The target was 2-amino-4-hydroxy-6-hydroxymethyldihydropteridine diphosphokinase from unclassified Armatimonadota.

Target sequence: MAGDHRRVRSPGGRASPDGAHPDPRRSDPLLTPVVIALGSNLGEREANLERGLQLLSEAVRWERVSTFLESAPMYETDQPTFLNAVAKGETAMGPIALFRMLKAVEQAVGRTPGPRYGPRVLDLDLIQYGVLELRSDVAEGLVVPHPHARERDFVMTPWREIDASVV

Starting minibinder sequence: MSERLKRAVKKLIKKWRKYKRELREEDPEEWYNDEAKVKEKLAKKLAKAVKKLAKEHGLSKEELKQLYEVLVHLVNALEDPDNSEIRVR

A model of the two together, with the target as the first chain:
Amino acid sequence: MAGDHRRVRSPGGRASPDGAHPDPRRSDPLLTPVVIALGSNLGEREANLERGLQLLSEAVRWERVSTFLESAPMYETDQPTFLNAVAKGETAMGPIALFRMLKAVEQAVGRTPGPRYGPRVLDLDLIQYGVLELRSDVAEGLVVPHPHARERDFVMTPWREIDASVV
Amino acid sequence: MSERLKRAVKKLIKKWRKYKRELREEDPEEWYNDEAKVKEKLAKKLAKAVKKLAKEHGLSKEELKQLYEVLVHLVNALEDPDNSEIRVR
């Protein structure tokens, strides 16, 4: 059944908002800075973005999240407007595992099976993973840094909001 | 990034691939069941390599810091198998 209790699926039923960190009896994980772009143009758009950020907090320790920017859809005037955001944080996940988690979170928030060009409740893009340049044949569609991010105002505007070093 | 740092990074990536293979072959149960321990062992091996590469290539203090940043990102990119091209920008 779509839209069930995926957030309840967290192991141990943790309700703590403390940004969950590794067991103190182990070495602190090495963390890689990441930048993730979010978009939604279907359903409860703000709730979709917030749910995506919440689910991803299992894997990413968020540092900053932009305000949500409303933007016109590219190329189609009769589609609903998007809400877009950019978030930066740190992760102990590798880039392939993180990319696959982004796809899993998209499904958890409400991407239903259907035509490949159908509407999207939540879009998540990995914009940057540390200093690595990566193109993966194993994780289809994973390219970092994202090749089109710098061409998109709905990415660059919120990214600059949360990171003064971004030109 | 300087040309000498680029050369050191290329060698570090080669060692990263080699050490991942070695760790998987030496203890497959640990590889698949204790990722934190595998990352710890990999980081130790790569840290030794960073020290050697810094000396070999005459890296500055700043370049050494950058090579350690690459080490961190490579340790986190443990996923196996990975046929993807990985470089540092």

All structures and changes in binding described here were computed predictions, not laboratory measurements.

In round 1, the binder bearing Asn76Lys was predicted to form a looser complex than the starting design, which served as the reference, meaning the best design so far. Asn76, in the binder's fourth helix, had hydrogen-bonded to target Thr32 and the backbone of Leu30, while its own backbone bonded to that of target Gly94. The lysine variant could not be placed reliably on the target, so its contacts were unknown. A long, charged side chain probably could not reproduce the bonds of a short amide.

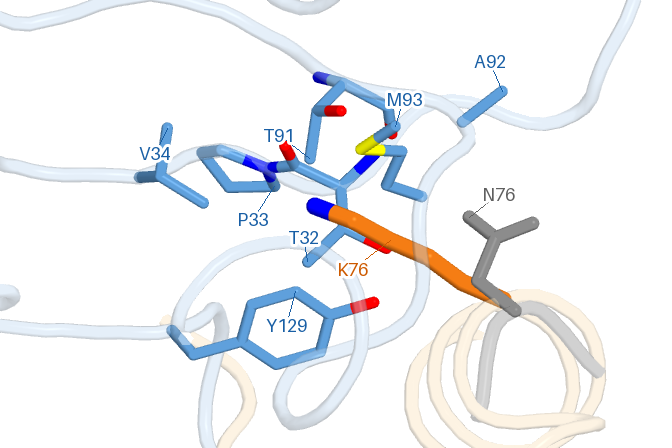
Asn76Lys laid onto the earlier design's pose, with the old side chain in gray, the new one in orange and target residues, including Thr32 and Ala92, in blue. Each close-up shows one of several predicted models, with close polar atoms joined by dashes; the text goes by what most predictions agree on, which may be fewer bonds.

In round 2, Val88Trp rendered the binder less potent in its predicted binding. Val88, in the binder's C-terminal strand, had rested against target Val131. No dependable arrangement of the complex emerged with tryptophan, whose indole may have been too bulky for this small hydrophobic contact.

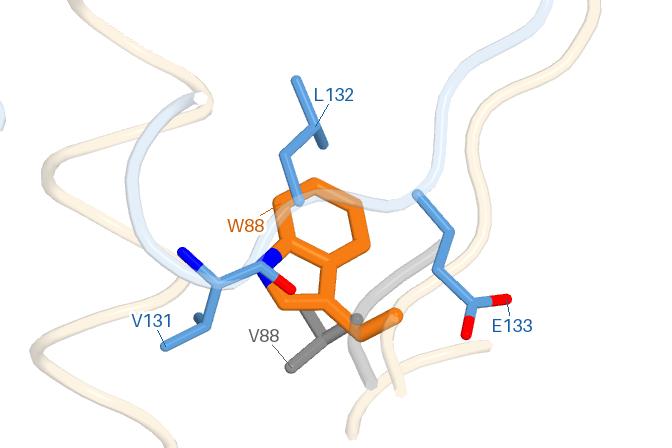
Val88Trp beside target Val131, Leu132 and Glu133.

In silico, Val72Phe lowered affinity for the target in round 3. The valine, in the binder's fourth helix, had made a nonpolar contact with target Leu30. Phenylalanine kept that character but left the binder's position uncertain, suggesting that size and shape also mattered.

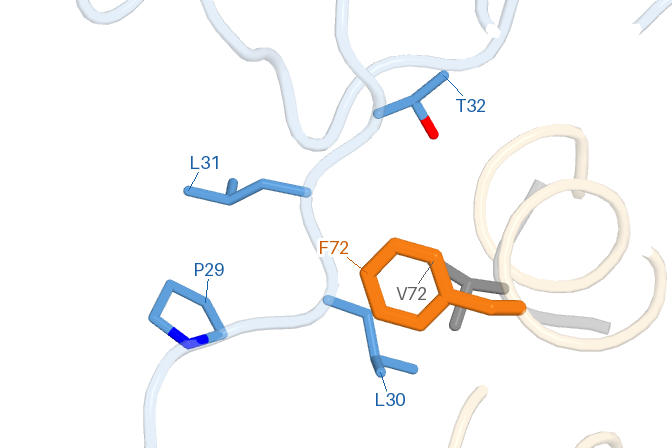
Val72Phe with target Pro29, Leu30, Leu31 and Thr32.

Round 4 introduced Val88Leu, and the modelled complex was likely looser than with the reference. Whether leucine preserved the contact with target Val131 was unclear, since the binder found no convincing placement. Leucine is longer than valine and lacks the beta branching that favors strands, and either difference could have contributed.

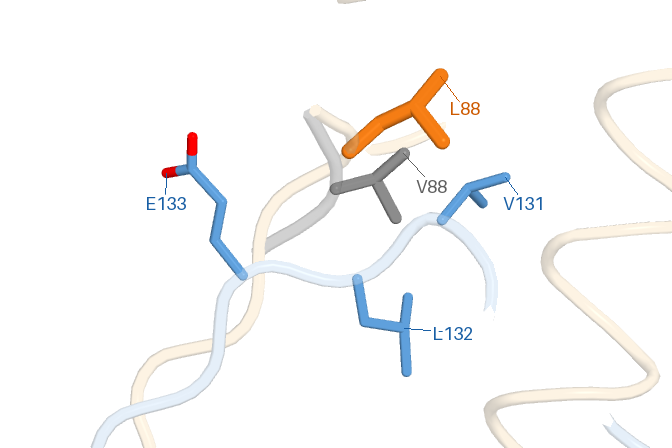
Val88Leu near target Val131, Leu132 and Glu133.

Lys39Arg, in round 5, was predicted to make the binder less potent at binding the target. From the binder's third helix, Lys39 had donated a hydrogen bond to the backbone of target Ala92. Arginine is also a positively charged donor, yet it gave no trustworthy model of the complex. Its broad guanidinium group perhaps fitted less well than lysine's compact amine.

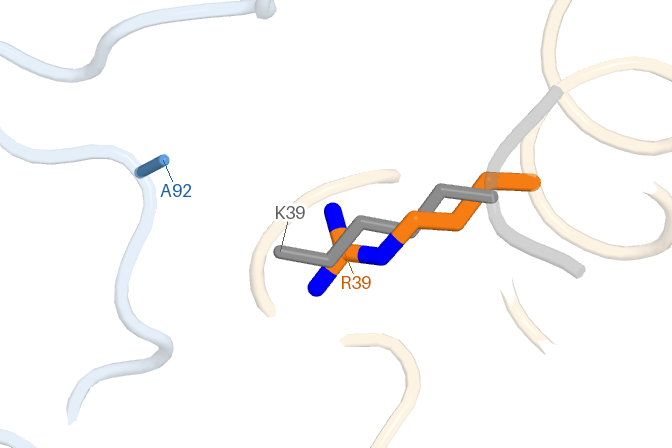
Lys39Arg and target Ala92.

In round 6, Ile86Tyr lowered the computed affinity. Ile86, in the binder's strand, had lain against Leu132 and Leu134 on one face of a target strand. The variant's binding geometry remained unresolved, but a large ring with a polar tip plausibly suited those leucines less well than a compact aliphatic group.

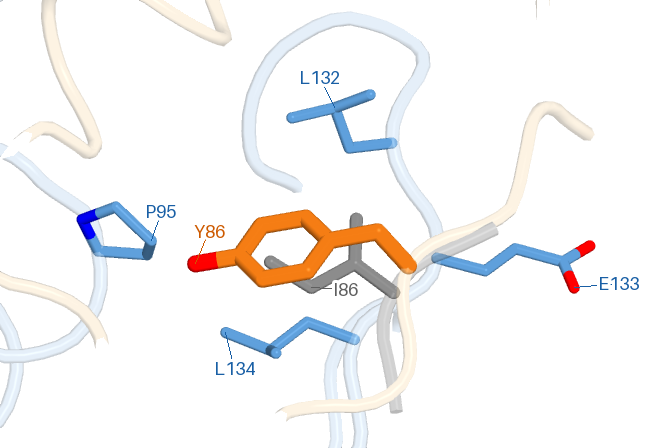
Ile86Tyr with target Pro95, Leu132, Glu133 and Leu134.

With His73Tyr in round 7, the complex was expected to be looser than with the reference. His73, in the binder's fourth helix, had touched target Thr32, Pro33, Gly130, Val131 and Leu132 and hydrogen-bonded to the Val131 backbone. The tyrosine's contacts could not be assigned with confidence. In such close surroundings, a larger ring may have caused crowding or misplaced the hydrogen-bonding group.

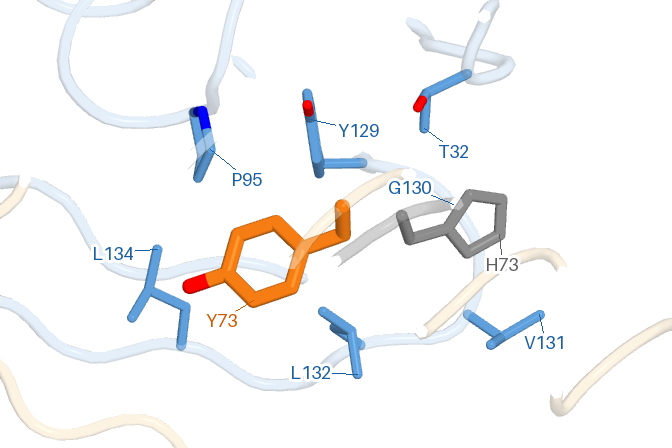
His73Tyr among target residues including Thr32, Gly130, Val131 and Leu132.

In round 8, Asn76Leu left the binder with weaker predicted binding. Leucine is close to asparagine in size, but its side chain cannot hydrogen-bond to target Thr32 or the Leu30 backbone. As with lysine, no reliable complex was obtained. Together, the two mutations suggested that binder position 76 needed both short reach and polarity.

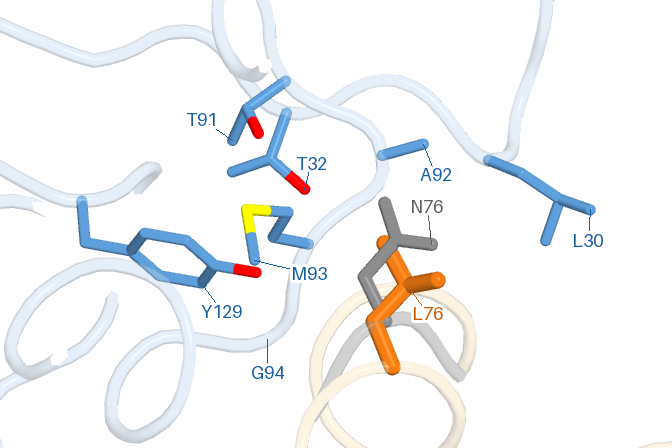
Asn76Leu with target residues including Leu30, Thr32, Ala92 and Gly94.

Glu79Thr, in round 9, was computed to lower affinity. Glu79, in the loop after the binder's fourth helix, had lain against target Gly94 and Ile96 and hydrogen-bonded to the backbone of Ala97. The threonine variant had no well-defined bound position. Target Ile96 and Ala97 sat at the start of a helix, where exposed backbone NH groups often welcome a carboxylate, so losing the charge was a plausible cause.

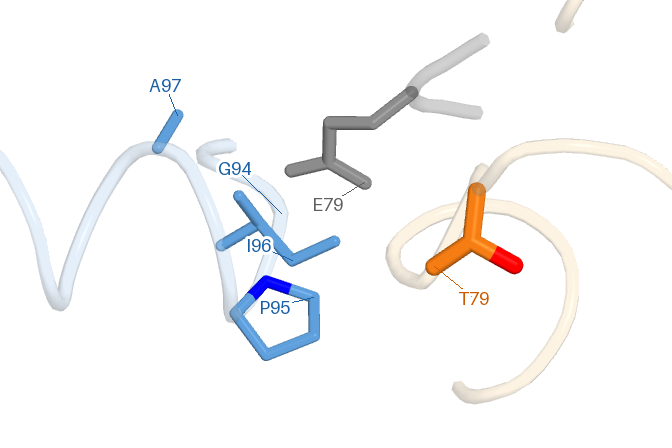
Glu79Thr beside target Gly94, Pro95, Ile96 and Ala97.

In round 10, the binder bearing Val88Ile was predicted to hold the target more loosely than the reference did. Isoleucine kept the beta branching and added only one carbon, yet the model was too uncertain to show its contact with target Val131. Tryptophan, leucine and isoleucine are all larger than valine, which made size the simplest shared explanation.

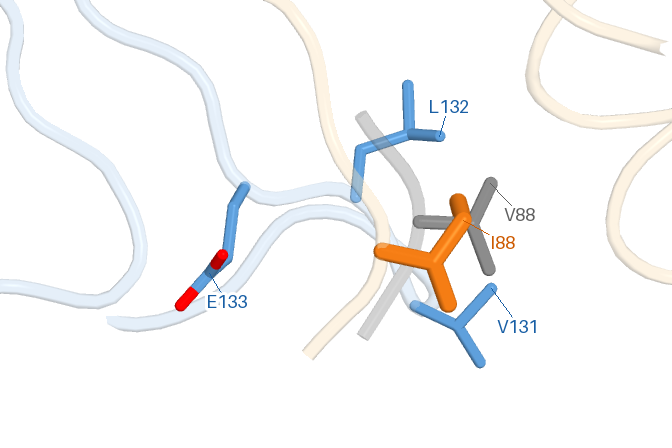
Val88Ile alongside target Val131, Leu132 and Glu133.

Ile86Asn reduced the binder's modelled binding potency in round 11. It put a polar amide where isoleucine had met target Leu132 and Leu134, and no credible bound structure resulted. Taken with the tyrosine result, this suggested that binder position 86 preferred an aliphatic side chain. The starting design remained the reference, with none of these mutations retained.

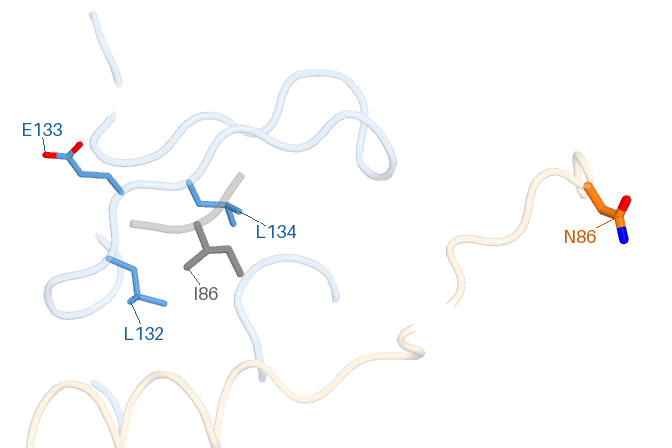
Ile86Asn laid onto the earlier design's pose, with target Leu132, Glu133 and Leu134.

In silico, His73Asn raised affinity greatly in round 12. Asparagine kept the hydrogen bond to the target's Val131 backbone and the contact with Leu132, gave up the ring's other packing, and gained a hydrogen bond to target Thr32. Elsewhere, binder Glu79 lost its contact with target Gly94. Given the tyrosine result, this site seemed to favor a small, well-placed polar group over a ring with many neighbors. His73Asn was carried forward in the new reference.

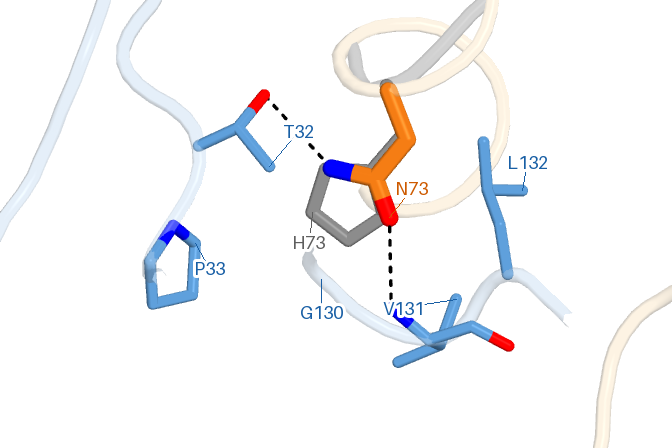
His73Asn with target Thr32, Pro33, Gly130, Val131 and Leu132.

Round 13 added Glu79Asp, and the complex was predicted to be tighter than with the reference. In the Asn73 design, Glu79 had only grazed target Ile96 and Ala97. Aspartate settled against target Gly94 and Ile96 and hydrogen-bonded to the backbones of both Ile96 and Ala97. Unlike threonine it kept the carboxylate, and its shorter chain probably positioned that group better at the start of the target helix.

Binder Asn83 also gained a hydrogen bond to target Asp137, while binder Asn76 lost its backbone bond to target Gly94 and binder Ile86 lost contact with target Leu132. Glu79Asp joined His73Asn in the reference.

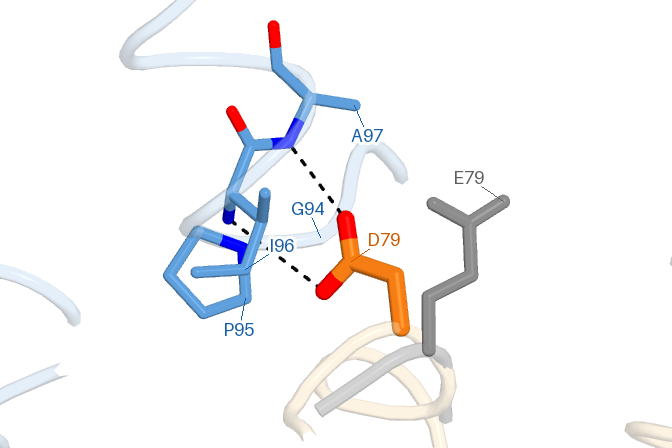
Glu79Asp next to target Gly94, Pro95, Ile96 and Ala97.

In round 14, Trp16Phe was expected to render the binder less potent at binding the target. Neither residue at this position in the binder's first helix made steady contact with the target. Even so, binder Pro81 lost its packing with target Val138, binder Asn83 its hydrogen bond to target Asp137, and binder Glu85 its backbone pairing with target Arg135. Binder Asn76 gained a backbone hydrogen bond to target Tyr129. Direct contacts did not explain the result, though the smaller ring may have altered the binder's own packing. Trp16 was kept.

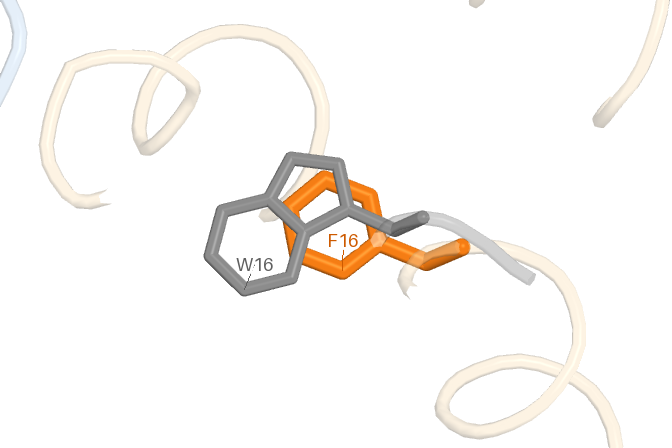
Trp16Phe, with no target residue close enough to be drawn.

In round 15, Asp80Val produced a large rise in computed affinity. Asp80, in the binder loop leading to the strand, had only brushed target Ile96 and Leu134, whereas valine nestled against target Pro95 and Leu134. Replacing a charge with a hydrophobic group probably suited this nonpolar patch. Nearby, binder Ser84 gained packing and a hydrogen bond with target Ser136, and binder Glu85 gained packing with target Arg135, although binder Asn83 lost its bond to target Asp137. The mutation was retained.

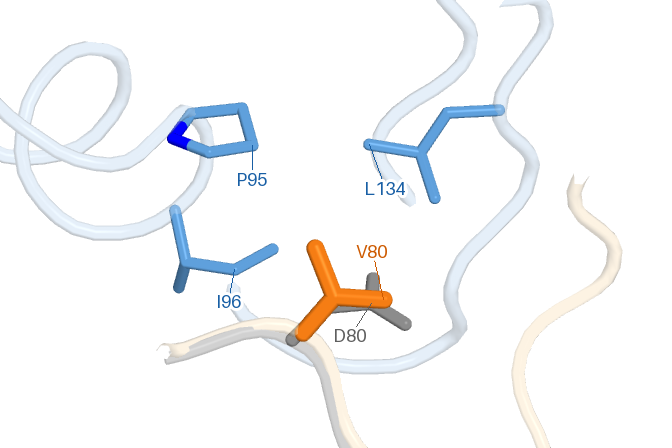
Asp80Val with target Pro95, Ile96 and Leu134.

The best design overall carried His73Asn/Glu79Asp/Asp80Val. It was predicted to bind far better than the starting design, and its interface was modelled with confidence.

Final sequence: MSERLKRAVKKLIKKWRKYKRELREEDPEEWYNDEAKVKEKLAKKLAKAVKKLAKEHGLSKEELKQLYEVLVNLVNALDVPDNSEIRVR

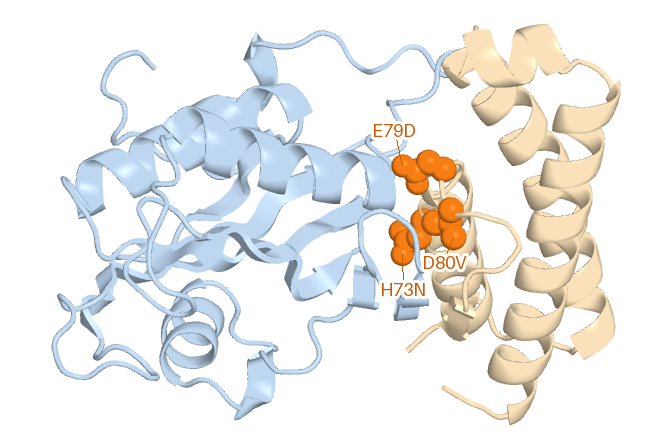
The whole final complex, with the target in pale blue, the binder in pale orange and the side chains that differ from the start as orange spheres.

Against this target, the predictions favored compact side chains matched to the local chemistry. On the binder's fourth helix, that meant asparagine at 73, bonding to the target's Val131 backbone, and at 76, bonding to target Thr32 and the Leu30 backbone. The bond between Asn73 and target Thr32 did not persist in the final model. Binder Val72 and Val75 covered target Leu30, and Lys39 reached from the third helix to the target's Ala92 backbone.

In the binder's loop, the predictions favored a short carboxylate at 79 for the backbone of target Ile96 and Ala97, and a small hydrophobic residue at 80 for target Pro95 and Leu134. In its strand, Glu85, Arg87 and Arg89 paired backbone to backbone with target Arg135, Glu133 and Val131, the first two adding salt bridges, although none of the three was varied. Between them, isoleucine was preferred at 86, again touching target Leu132 in the final model, and valine at 88, against target Val131.

The predictions argued against extra bulk at binder positions 72, 73 and 88, polar replacements at 86, and giving up the amide at 76 or the carboxylate at 79. They also disfavored the seemingly conservative Lys39Arg and Trp16Phe, even though position 16 lay outside the interface.